# Shaping a minibinder against 3-hydroxybutyryl-CoA dehydrogenase

The target is 3-hydroxybutyryl-CoA dehydrogenase from Chlamydomonadales.

Target sequence: MLPSTVGVIGGGQMGWGIAQVIASRGMNVLLNDTNPLALERGLGQLKKALERLVKKDSMLPDDAAATLGRIHTSHNGLESVRGADFIIEAVAEDEALKKEVFRKLDRATRVETILASNTSSISITRLASVTSKPHRVVGMHFMHPAPVVPLVELAKGMHTSQQTYEAARSLAESLGKSVCVSQDRPGFLVYRLLMPLVNEAFFLLSENVGSAEDIDRSMRLGTNMQLGPLRMADNIGLDTCLSIMRTLHSQFADSKYRPCPLLVQYVDAGLLGAKSGRGVFQHDAGSGGDKQHASQPHLNLTMMPNNKMPNNQFHQHNNN

Starting minibinder: MSEELQEILDRAAEAGFSDDQLEDLANYFEYLYRVSKGDIDLALNQLEDDFEEYLEDGIPIFVI

Predicted complex (target, then binder):
């Protein structure tokens, strides 16, 4: 049975996206963040997003109003989410912080309330261990942007009951998501495969096996990937990629996951990818540093040469 | 439709985006369009949100 009320802990980008998709599907959302400014900012962004859909006749005004009306924010204490049947925790990816949130949720919610974490890297079993109801704790990892991306990774901790898993799966499917199941291991499925791929691309680059452009182009053409691994890393953020590799390396104690020294060097130099205006992508006649430093102050997204431009893919009216 | 994307790209160019970054935005739109199962307005709306978030906080636009 679908929950009538879902709690969302964390008013950042992911928490608001999760709240949006849940509320748009008719459920009430109790959204909590200790920072009232994060709640105010996200509300403003959601209003703008819904107004654009209404203006384009993609959403009825009554539906937009109902979606907004289902979201109730609070910045004081987690007692505000006591009425939730299902809670999704989406605070910063910090294990000590998430454990403290789970301790407070355990005290503030009913014994039957399901507690889900949006973590991609922190053990669900460890989060569950700080609660009195580990059989009600489950991993439920949404991808950004949560309203649009169809994937949810579900992860069962050691004690997660089948009933809890089934409730989480049912909720995710009601949101239009396709569920992929993972065991409770660092990186789950996507990042456990993707981050080592990115890291290996940095090793190829550091060894001069090929240029950054040829590495990415070979992967796109050879595997039909939409983005090559190095452009993907720039879009994710090289510091994020490094953080995930360090997590994999420490958790598995296996040198296979050691971060490439060149990746570390890029991060140390402030070349973080799109968010810093510079990352891997710059053509470099010498060391990668110069072209990357000289690229531009702008967002360095993807260079996917999928030049099947949106005009041809989206046609409705003409592109010119 | 292509006018709306071009308007976003024009604003990004005025904000200082390079030609490579403009291509990246267009490719990100194509990704959003595909994963939304062809919902053009949802894809454009999300592109606008992510673009505004980048301008305000430097939050990167993610593509898998």
């Amino acid at each position: 049975m679908l929950p009538s009320t879902v709690g969302v802990i964390g008013g950042g980008q992911m928490g608001w996206g999760i709240a949006q998709v849940i509320a748009s599907r008719g459920m009430n959302v109790l959204l909590n963040d200790t920072n009232p400014l994060a709640l105010e900012r996200g509300l403003g962004q959601l209003k703008k997003a819904l107004e654009r859909l209404v203006k384009k006749d993609s959403m009825l005004p009554d539906d937009a109003a109902a979606t907004l009306g289902r979201i109730h924010t609070s910045h004081n204490g987690l007692e505000s989410v006591r009425g939730a049947d299902f809670i999704i925790e989406a605070v910063a990816e910090d294990e000590a912080l998430k454990k403290e949130v789970f301790r407070k949720l355990d005290r503030a919610t009913r014994v039957e309330t399901i507690l889900a974490s949006n973590t991609s890297s922190i053990s669900i079993t460890r989060l569950a261990s700080v609660t009195s109801k580990p059989h009600r704790v489950v991993g439920m990892h949404f991808m950004h942007p949560a309203p649009v991306v169809p994937l949810v990774e579900l992860a069962k901790g050691m004690h997660t009951s089948q009933q809890t898993y089934e409730a989480a799966r049912s909720l995710a499917e009601s949101l239009g998501k396709s569920v992929c199941v993972s065991q409770d291991r660092p990186g789950f499925l996507v990042y456990r495969l993707l981050m080592p791929l990115v890291n290996e691309a940095f090793f190829l680059l550091s060894e001069n096996v090929g240029s950054a452009e040829d590495i990415d182009r070979s992967m796109r053409l050879g595997t039909n990937m939409q983005l090559g691994p190095l452009r993907m890393a720039d879009n994710i953020g090289l510091d994020t990629c490094l953080s995930i590799m360090r997590t994999l390396h420490s958790q598995f104690a296996d040198s296979k996951y050691r971060p490439c020294p060149l990746l570390v060097q890029y991060v140390d130099a402030g070349l973080l990818g799109a968010k810093s205006g510079r990352g891997v992508f710059q053509h470099d006649a010498g060391s990668g540093g110069d072209k990357q430093h000289a690229s531009q102050p702008h967002l360095n997204l993807t260079m996917m040469p999928n030049n099947k431009m949106p005009n041809n893919q989206f046609h409705q009216h003409n592109n010119n | 439709m292509s006018e709306e994307l071009q308007e976003i790209l024009d604003r990004a160019a005025e904000a200082g985006f390079s030609d490579d970054q403009l291509e990246d935005l267009a490719n990100y739109f194509e990704y959003l369009y595909r994963v939304s199962k062809g919902d053009i307005d949802l894809a454009l709306n999300q592109l606008e949100d992510d673009f505004e978030e980048y301008l305000e906080d430097g939050i990167p636009i993610f593509v898998i």

All structures and binding changes described here are computed predictions, not laboratory measurements.

## The middle of the binder's second helix

The first variant changes Asp24 to Phe and Tyr28 to Gly. Neither has assignable contacts, because the starting design has no reliable placement on the target. Predicted affinity falls, and the starting design stays. The variant cannot be placed either, so contacts offer no explanation, though glycine may loosen the helix.

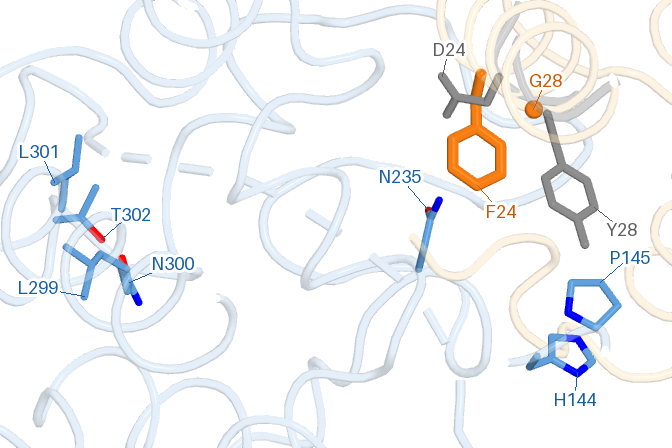
Asp24 to Phe and Tyr28 to Gly with target His144, Pro145 and Asn235; old side chains are gray, new ones orange and target residues blue. Only one of the repeated predictions is pictured each time, with dashes for its possible hydrogen bonds; the text follows the consensus of the predictions, so the two can differ.

Farther along the same unplaced helix come Tyr31 to Phe and Val35 to Ala. Predicted affinity rises, making this the best design so far. Binder Phe31 rests against target Val149 and Gln226, and Ala35 against target Val148. Shedding a hydroxyl and some bulk may let the helix approach this largely nonpolar patch, although neither substitution is tested alone.

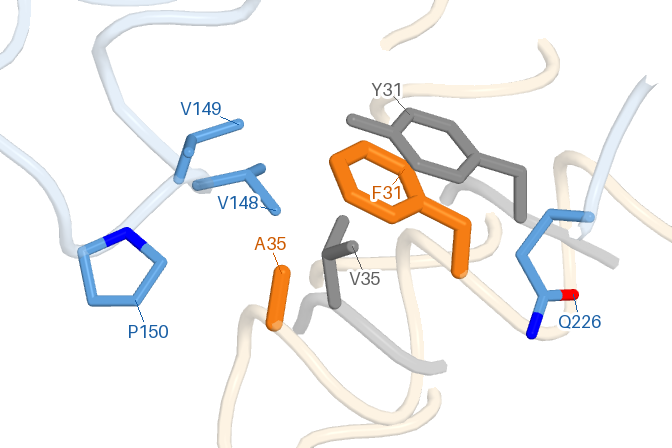
Tyr31 to Phe and Val35 to Ala with target Val148, Val149, Pro150 and Gln226.

## Around the target's arginines

Next come Phe17 to Tyr, Asp49 to Tyr, Gly58 to Ile and Ile61 to Thr. Asp49, in the third helix, forms a salt bridge with target Arg52. In the binder's loops, Phe17 touches target Ala285, Gly58 grazes target Ala274 and Lys275, and Ile61 has no steady partner. Predicted affinity is about unchanged, and nothing is kept. Tyr49 meets target Gln45 in a shifted pose, where new packing may offset lost salt bridges.

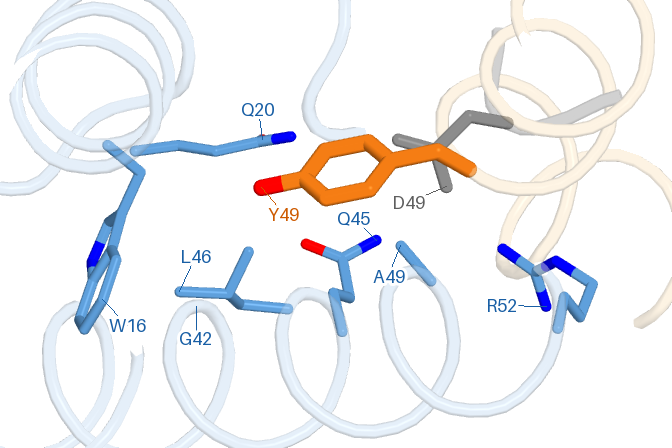
Asp49 to Tyr with target Gln45, Ala49 and Arg52.

Glu23 to Arg and Asp57 to His replace helical residues that form salt bridges with target Arg220 and Arg41, respectively. The modelled interaction holds roughly level, and the variant is set aside. His57 still touches Arg41, while Arg23 brings its positive charge near target Arg220 and Arg231. The contacts do not explain why this is tolerated.

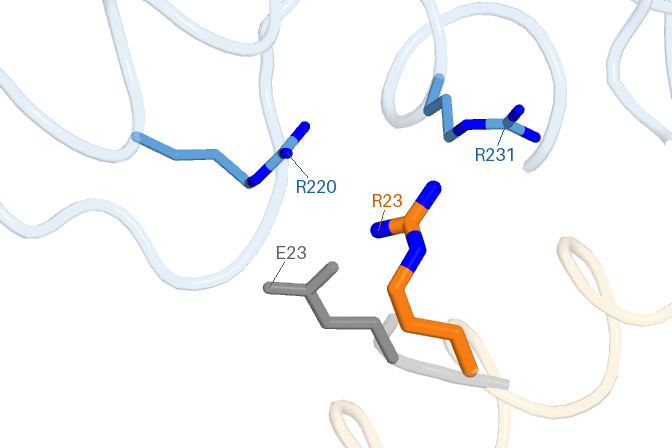
Glu23 to Arg with target Arg220 and Arg231.

Asp57 to His returns alongside Asp49 to Thr, Glu53 to Met and Phe62 to Tyr. Binder Asp49 pairs with target Arg52, and Glu53 and Asp57 with target Arg41. Glu53 also hydrogen-bonds to target Gln13, while Phe62, in the tail, brushes target His144, Asn235 and Ile236. The combination is predicted to stabilize the complex and is carried forward. Thr49 hydrogen-bonds to Arg52, Met53 lies against target Arg41 and Gln45, His57 against Arg41, and Tyr62 against Asn235. Packing may suit this surface better than clustered acids, but no single substitution can claim the gain.

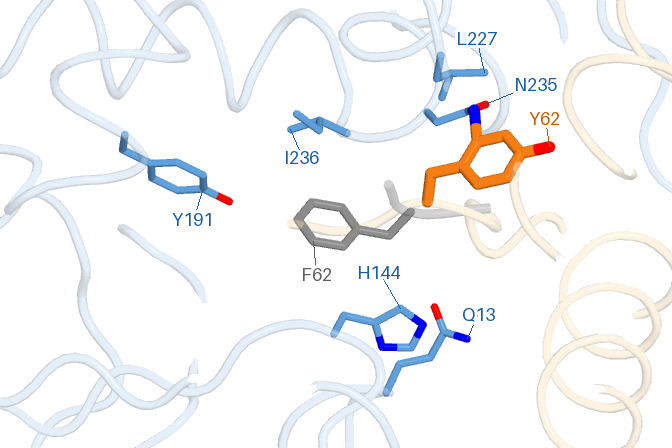
Phe62 to Tyr with target His144, Asn235 and Ile236.

## The target's Val148 loop and the interface edges

Leu9 to Met alters a first-helix residue with no lasting target contact, while Leu32 to Gln alters a second-helix residue resting on target Pro145 and Val148. The pair underperforms in silico and is dropped. Gln32 retains Val148 but loses Pro145, suggesting that a polar amide fits this nonpolar loop poorly.

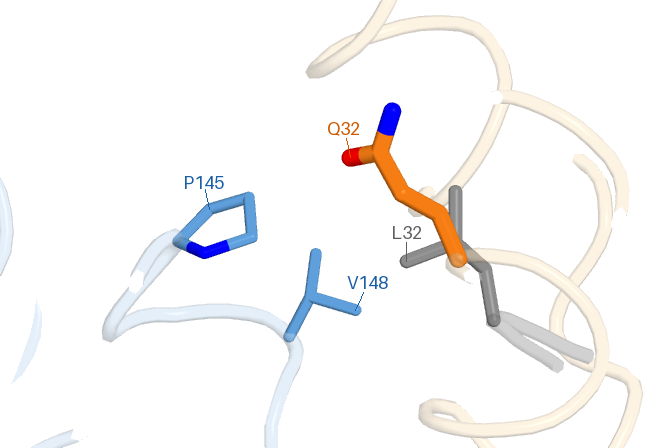
Leu32 to Gln with target Pro145 and Val148.

Another variant combines Ser18 to Gln, Asp19 to Ser, Asp20 to Trp and Ala35 to Met. Ser18 has no steady partner. Asp19 and Asp20, opening the second helix, skim target Gln313 and Arg231, respectively, and Ala35 skims target Val148 through Pro150. Predicted affinity is lower, so none is kept. Trp20 reaches target Ala274 and His283, and Met35 presses on the loop, but binder Asp24 loses its packing against Arg231. The added bulk may displace the helix.

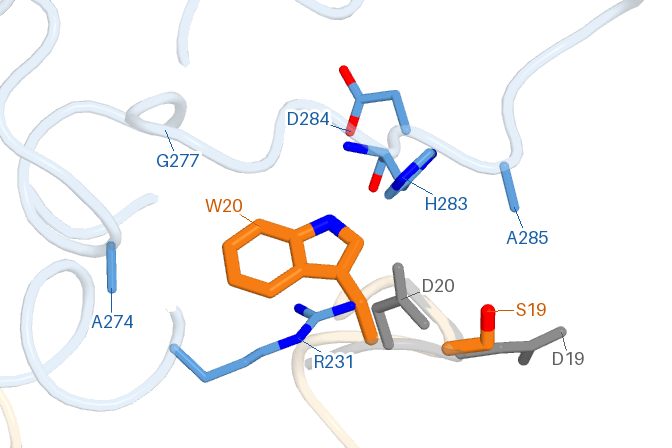
Asp20 to Trp and Asp19 to Ser with target Arg231, Ala274 and His283, the old binder overlaid on the new pose.

Asp41 to Asn and Gln46 to Ile, in the third helix, accompany Gly58 to Met and Pro60 to Ser in the tail. Asp41 forms a salt bridge with target Lys56 and a hydrogen bond with target Ser58. Gln46 covers target Pro145 and Val148, and both tail residues touch target Lys275, Gly58 only lightly. Predicted affinity falls sharply, and the variant is discarded. No reliable pose remains, perhaps because several anchors change at once.

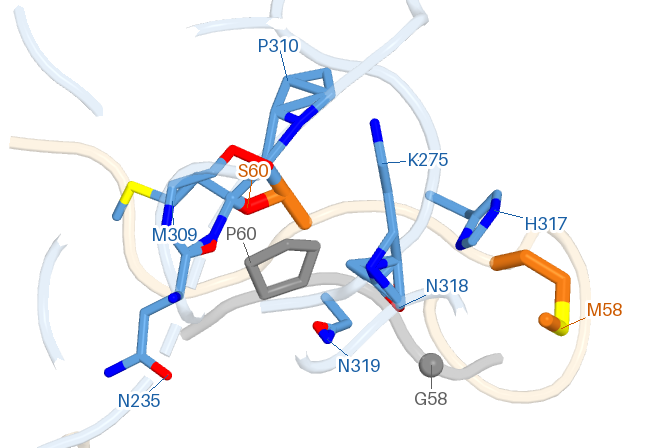
Pro60 to Ser and Gly58 to Met with target Asn235, Ile236 and Lys275.

Asp20 to Ile, on its own, replaces a residue that just reaches target Arg231. Predicted affinity hardly moves, and Asp20 stays. Isoleucine packs more fully against the arginine, a reminder that closer contact need not improve a design.

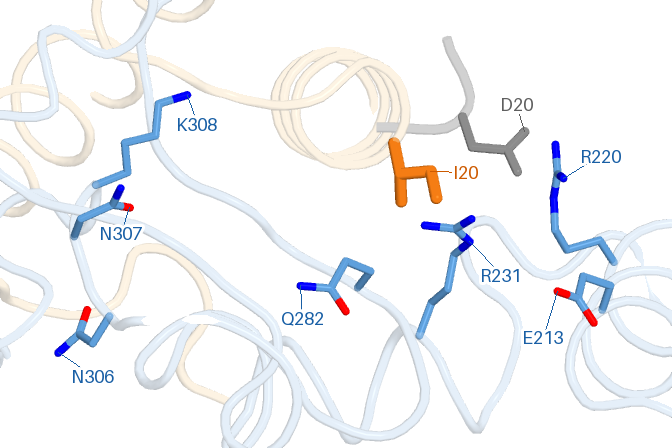
Asp20 to Ile with target Arg220, Arg231 and Asn307.

The next set is Leu32 to Pro, Leu42 to Val, Glu52 to Ile and Leu55 to Phe. Binder Leu32 and Leu42 both touch target Val148, Glu52 pairs with target Arg52, and Leu55 has no persistent contact. The modelled interaction gets much weaker, and the set is rejected. The binder can no longer be placed with confidence. Proline inside a helix is a likely culprit, though removing the salt bridge may contribute.

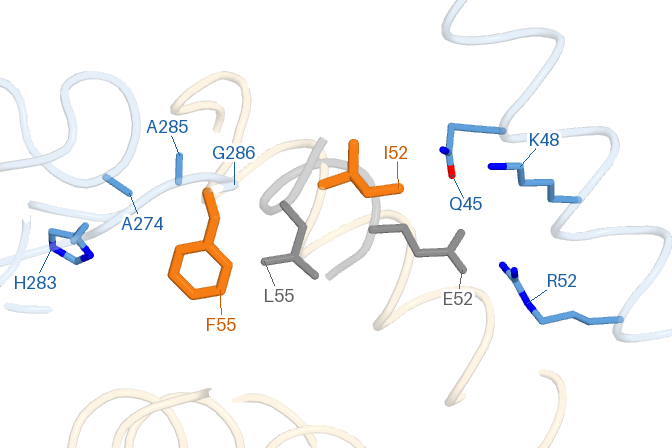
Glu52 to Ile and Leu55 to Phe, overlaid on the earlier pose, with target Gln45, Lys48 and Arg52.

## The binder's tail and aromatic residues

Val63 to Gln changes a tail residue lying against target His144. It outperforms in silico and joins the best design so far. Gln63 now meets target Gln13, and binder Ile64 gains target Ile236, although Asp24 slips off target Arg231. The gain belongs to this one substitution, possibly because it reseats the tail.

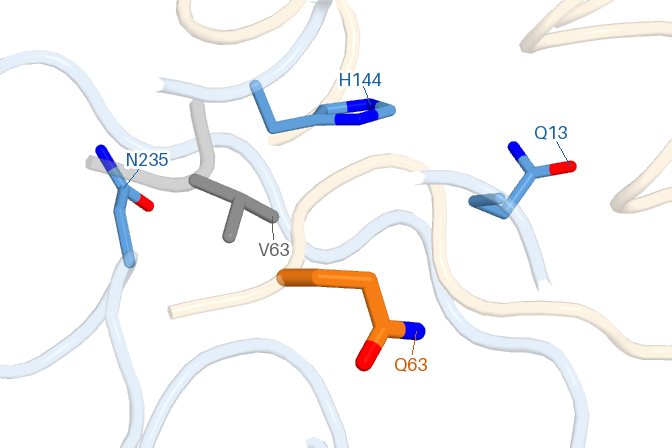
Val63 to Gln with target Gln13, His144 and Asn235.

Phe31 to His, Tyr33 to Arg, Ala35 to Val and Tyr54 to Phe come together. Phe31 sits on target Val149 and Ala35 on target Val148, while neither tyrosine has a steady partner. Predicted affinity is far lower, and none is retained. His31 loses contact, Val35 moves to Val149, and binder Leu32 leaves Val148. The loop plausibly prefers a nonpolar ring beside a small residue.

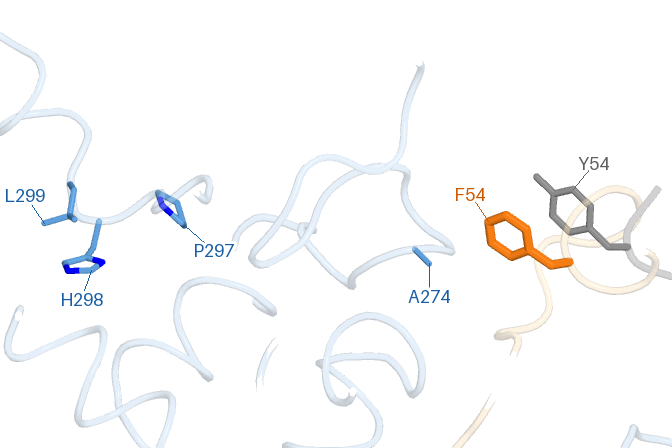
Tyr54 to Phe with target Ala274, Pro297, His298 and Leu299.

Phe31 to Glu is tried with Leu42 to Ala, His57 to Phe and Tyr62 to Leu. The first three touch target Val149, Val148 and Arg41, respectively, while Tyr62 has no stable contact in the current pose. The variant is predicted to destabilize the complex greatly and is dropped. It has no dependable pose, perhaps because it strips nonpolar surface from opposite both valines.

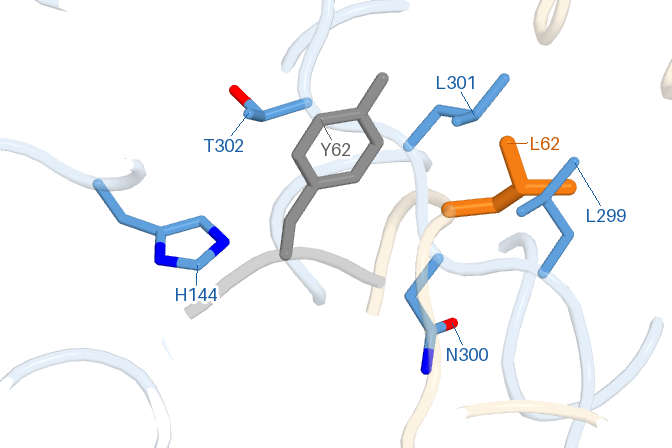
Tyr62 to Leu, overlaid on the earlier pose, with target His144 and Leu299 through Thr302.

## The target's Arg52 helix and the flanking contacts

Asn45 to Val and Glu48 to Val lie in the third helix. Asn45 touches target Ala49, Arg52 and Leu53, hydrogen-bonding to the first two, and Glu48 leans on Arg52. The modelled interaction gets stronger, and both substitutions are kept. Val45 nestles among target Ala49, Arg52, Leu53 and Lys56, while Val48 stays on Arg52. The valines probably suit the nonpolar stretches of these side chains. The shifted pose also brings binder Gln21, Asp24 and Asn27 to target His283, Arg231 and Gln226, respectively, though Thr49 loses its hydrogen bond.

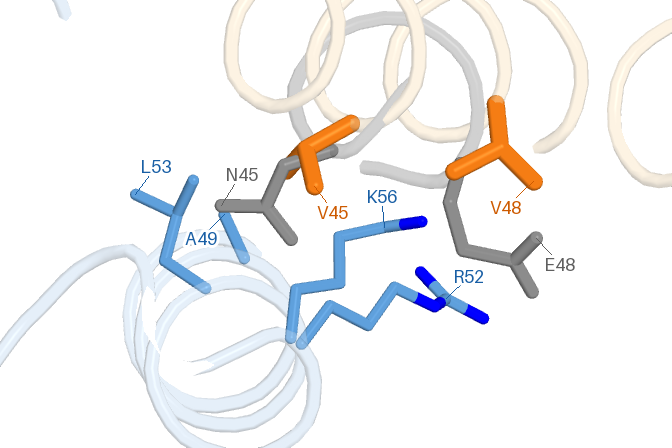
Asn45 to Val and Glu48 to Val with target Ala49, Arg52, Leu53 and Lys56.

Ala15 to Trp, Gln21 to Leu, Glu23 to Leu and Tyr54 to Ile span all three helices. Ala15 and Tyr54 graze target Ala285, Gln21 hydrogen-bonds to target His283, and Glu23 touches target Met309. Predicted affinity falls steeply, so the best design so far stands. Trp15 makes only glancing contacts, Leu21 cannot keep the hydrogen bond, and Leu23 has no partner. Binder Asp24 and Asn27 also lose packing, suggesting that the second helix is unseated.

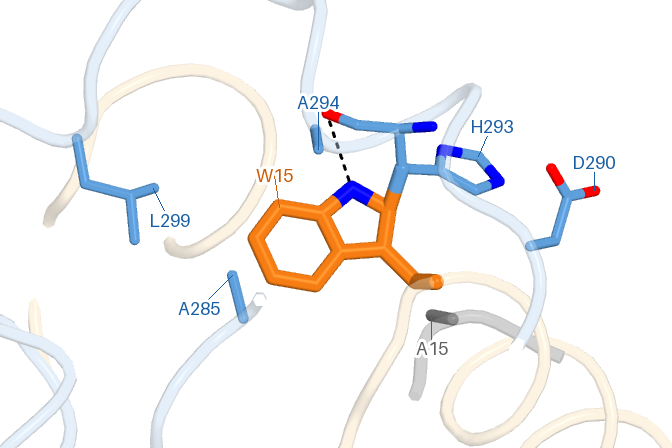
Ala15 to Trp with target Ala285, His293 and Ala294.

Glu4 to Leu replaces the first helix's salt bridge to target Lys56, and Arg34 to Gln changes a residue brushing target Gln226. The pair underperforms in silico and is not kept. Leu4 finds target Arg52 and Gln34 settles on Gln226, but binder Asn27 and Ala35 lose packing. The new contacts apparently fail to repay these losses.

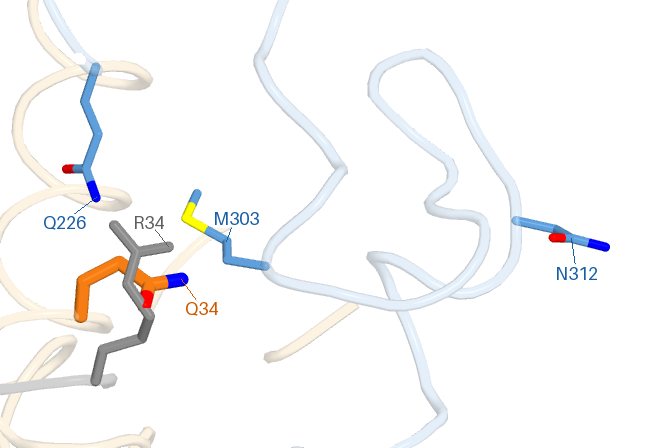
Arg34 to Gln with target Gln226, Met303 and Asn312.

Ser36 to Leu comes with Glu52 to Asp. Ser36 lightly touches target Val148, and Glu52 pairs with target Arg52. Predicted affinity is much lower, and both are rejected. Asp52 preserves the salt bridge and Leu36 rests on Val148, but Ala35 loses that valine and Asn27 loses target Gln226. Crowding by leucine is plausible, though the shorter acid may also shift the pose.

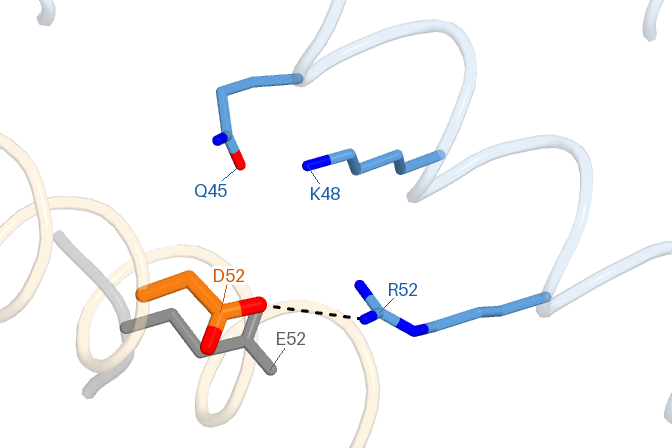
Glu52 to Asp with target Gln45, Lys48 and Arg52.

## The whole interface

The best design overall carries Tyr31 to Phe, Val35 to Ala, Asn45 to Val, Glu48 to Val, Asp49 to Thr, Glu53 to Met, Asp57 to His, Phe62 to Tyr and Val63 to Gln. Its predicted affinity is far higher than the starting design's, and its interface is modelled with confidence.

Final sequence: MSEELQEILDRAAEAGFSDDQLEDLANYFEFLYRASKGDIDLALVQLVTDFEMYLEHGIPIYQI

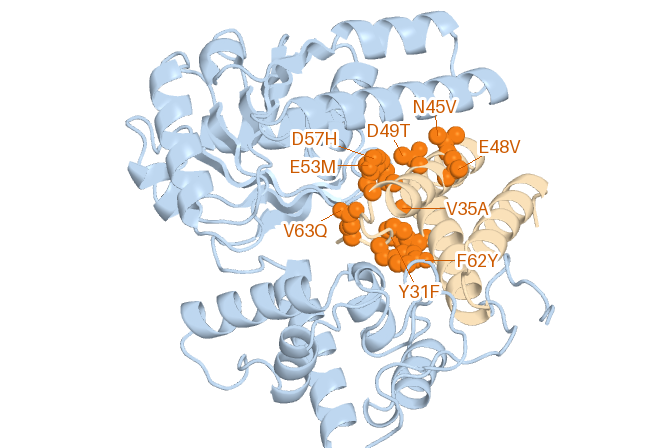
The final complex, with the target pale blue, the binder pale orange and substituted side chains as orange spheres.

The predictions favor a close, mostly nonpolar fit to the target's Pro145 to Val149 stretch, supplied by binder Phe31, Leu32, Leu42 and a small Ala35. Along the target's Arg41 to Lys56 stretch, they favor packing from binder Val45, Val48, Met53 and His57, with acids at binder positions 4, 41, 52 and 56 forming salt bridges. Glutamine is favored over valine at binder position 63, where it ends up against target His144 while Ile64 covers target Tyr191, Leu194 and Ile236. Polar Gln21, Asp24 and Asn27 tie the binder's second helix to target His283, Arg231 and Gln226.

The predictions disfavor polar residues at binder positions 31 and 32, bulk at 35 and 36, and glycine or proline within the second helix. Because most substitutions come in groups, these preferences remain inferences.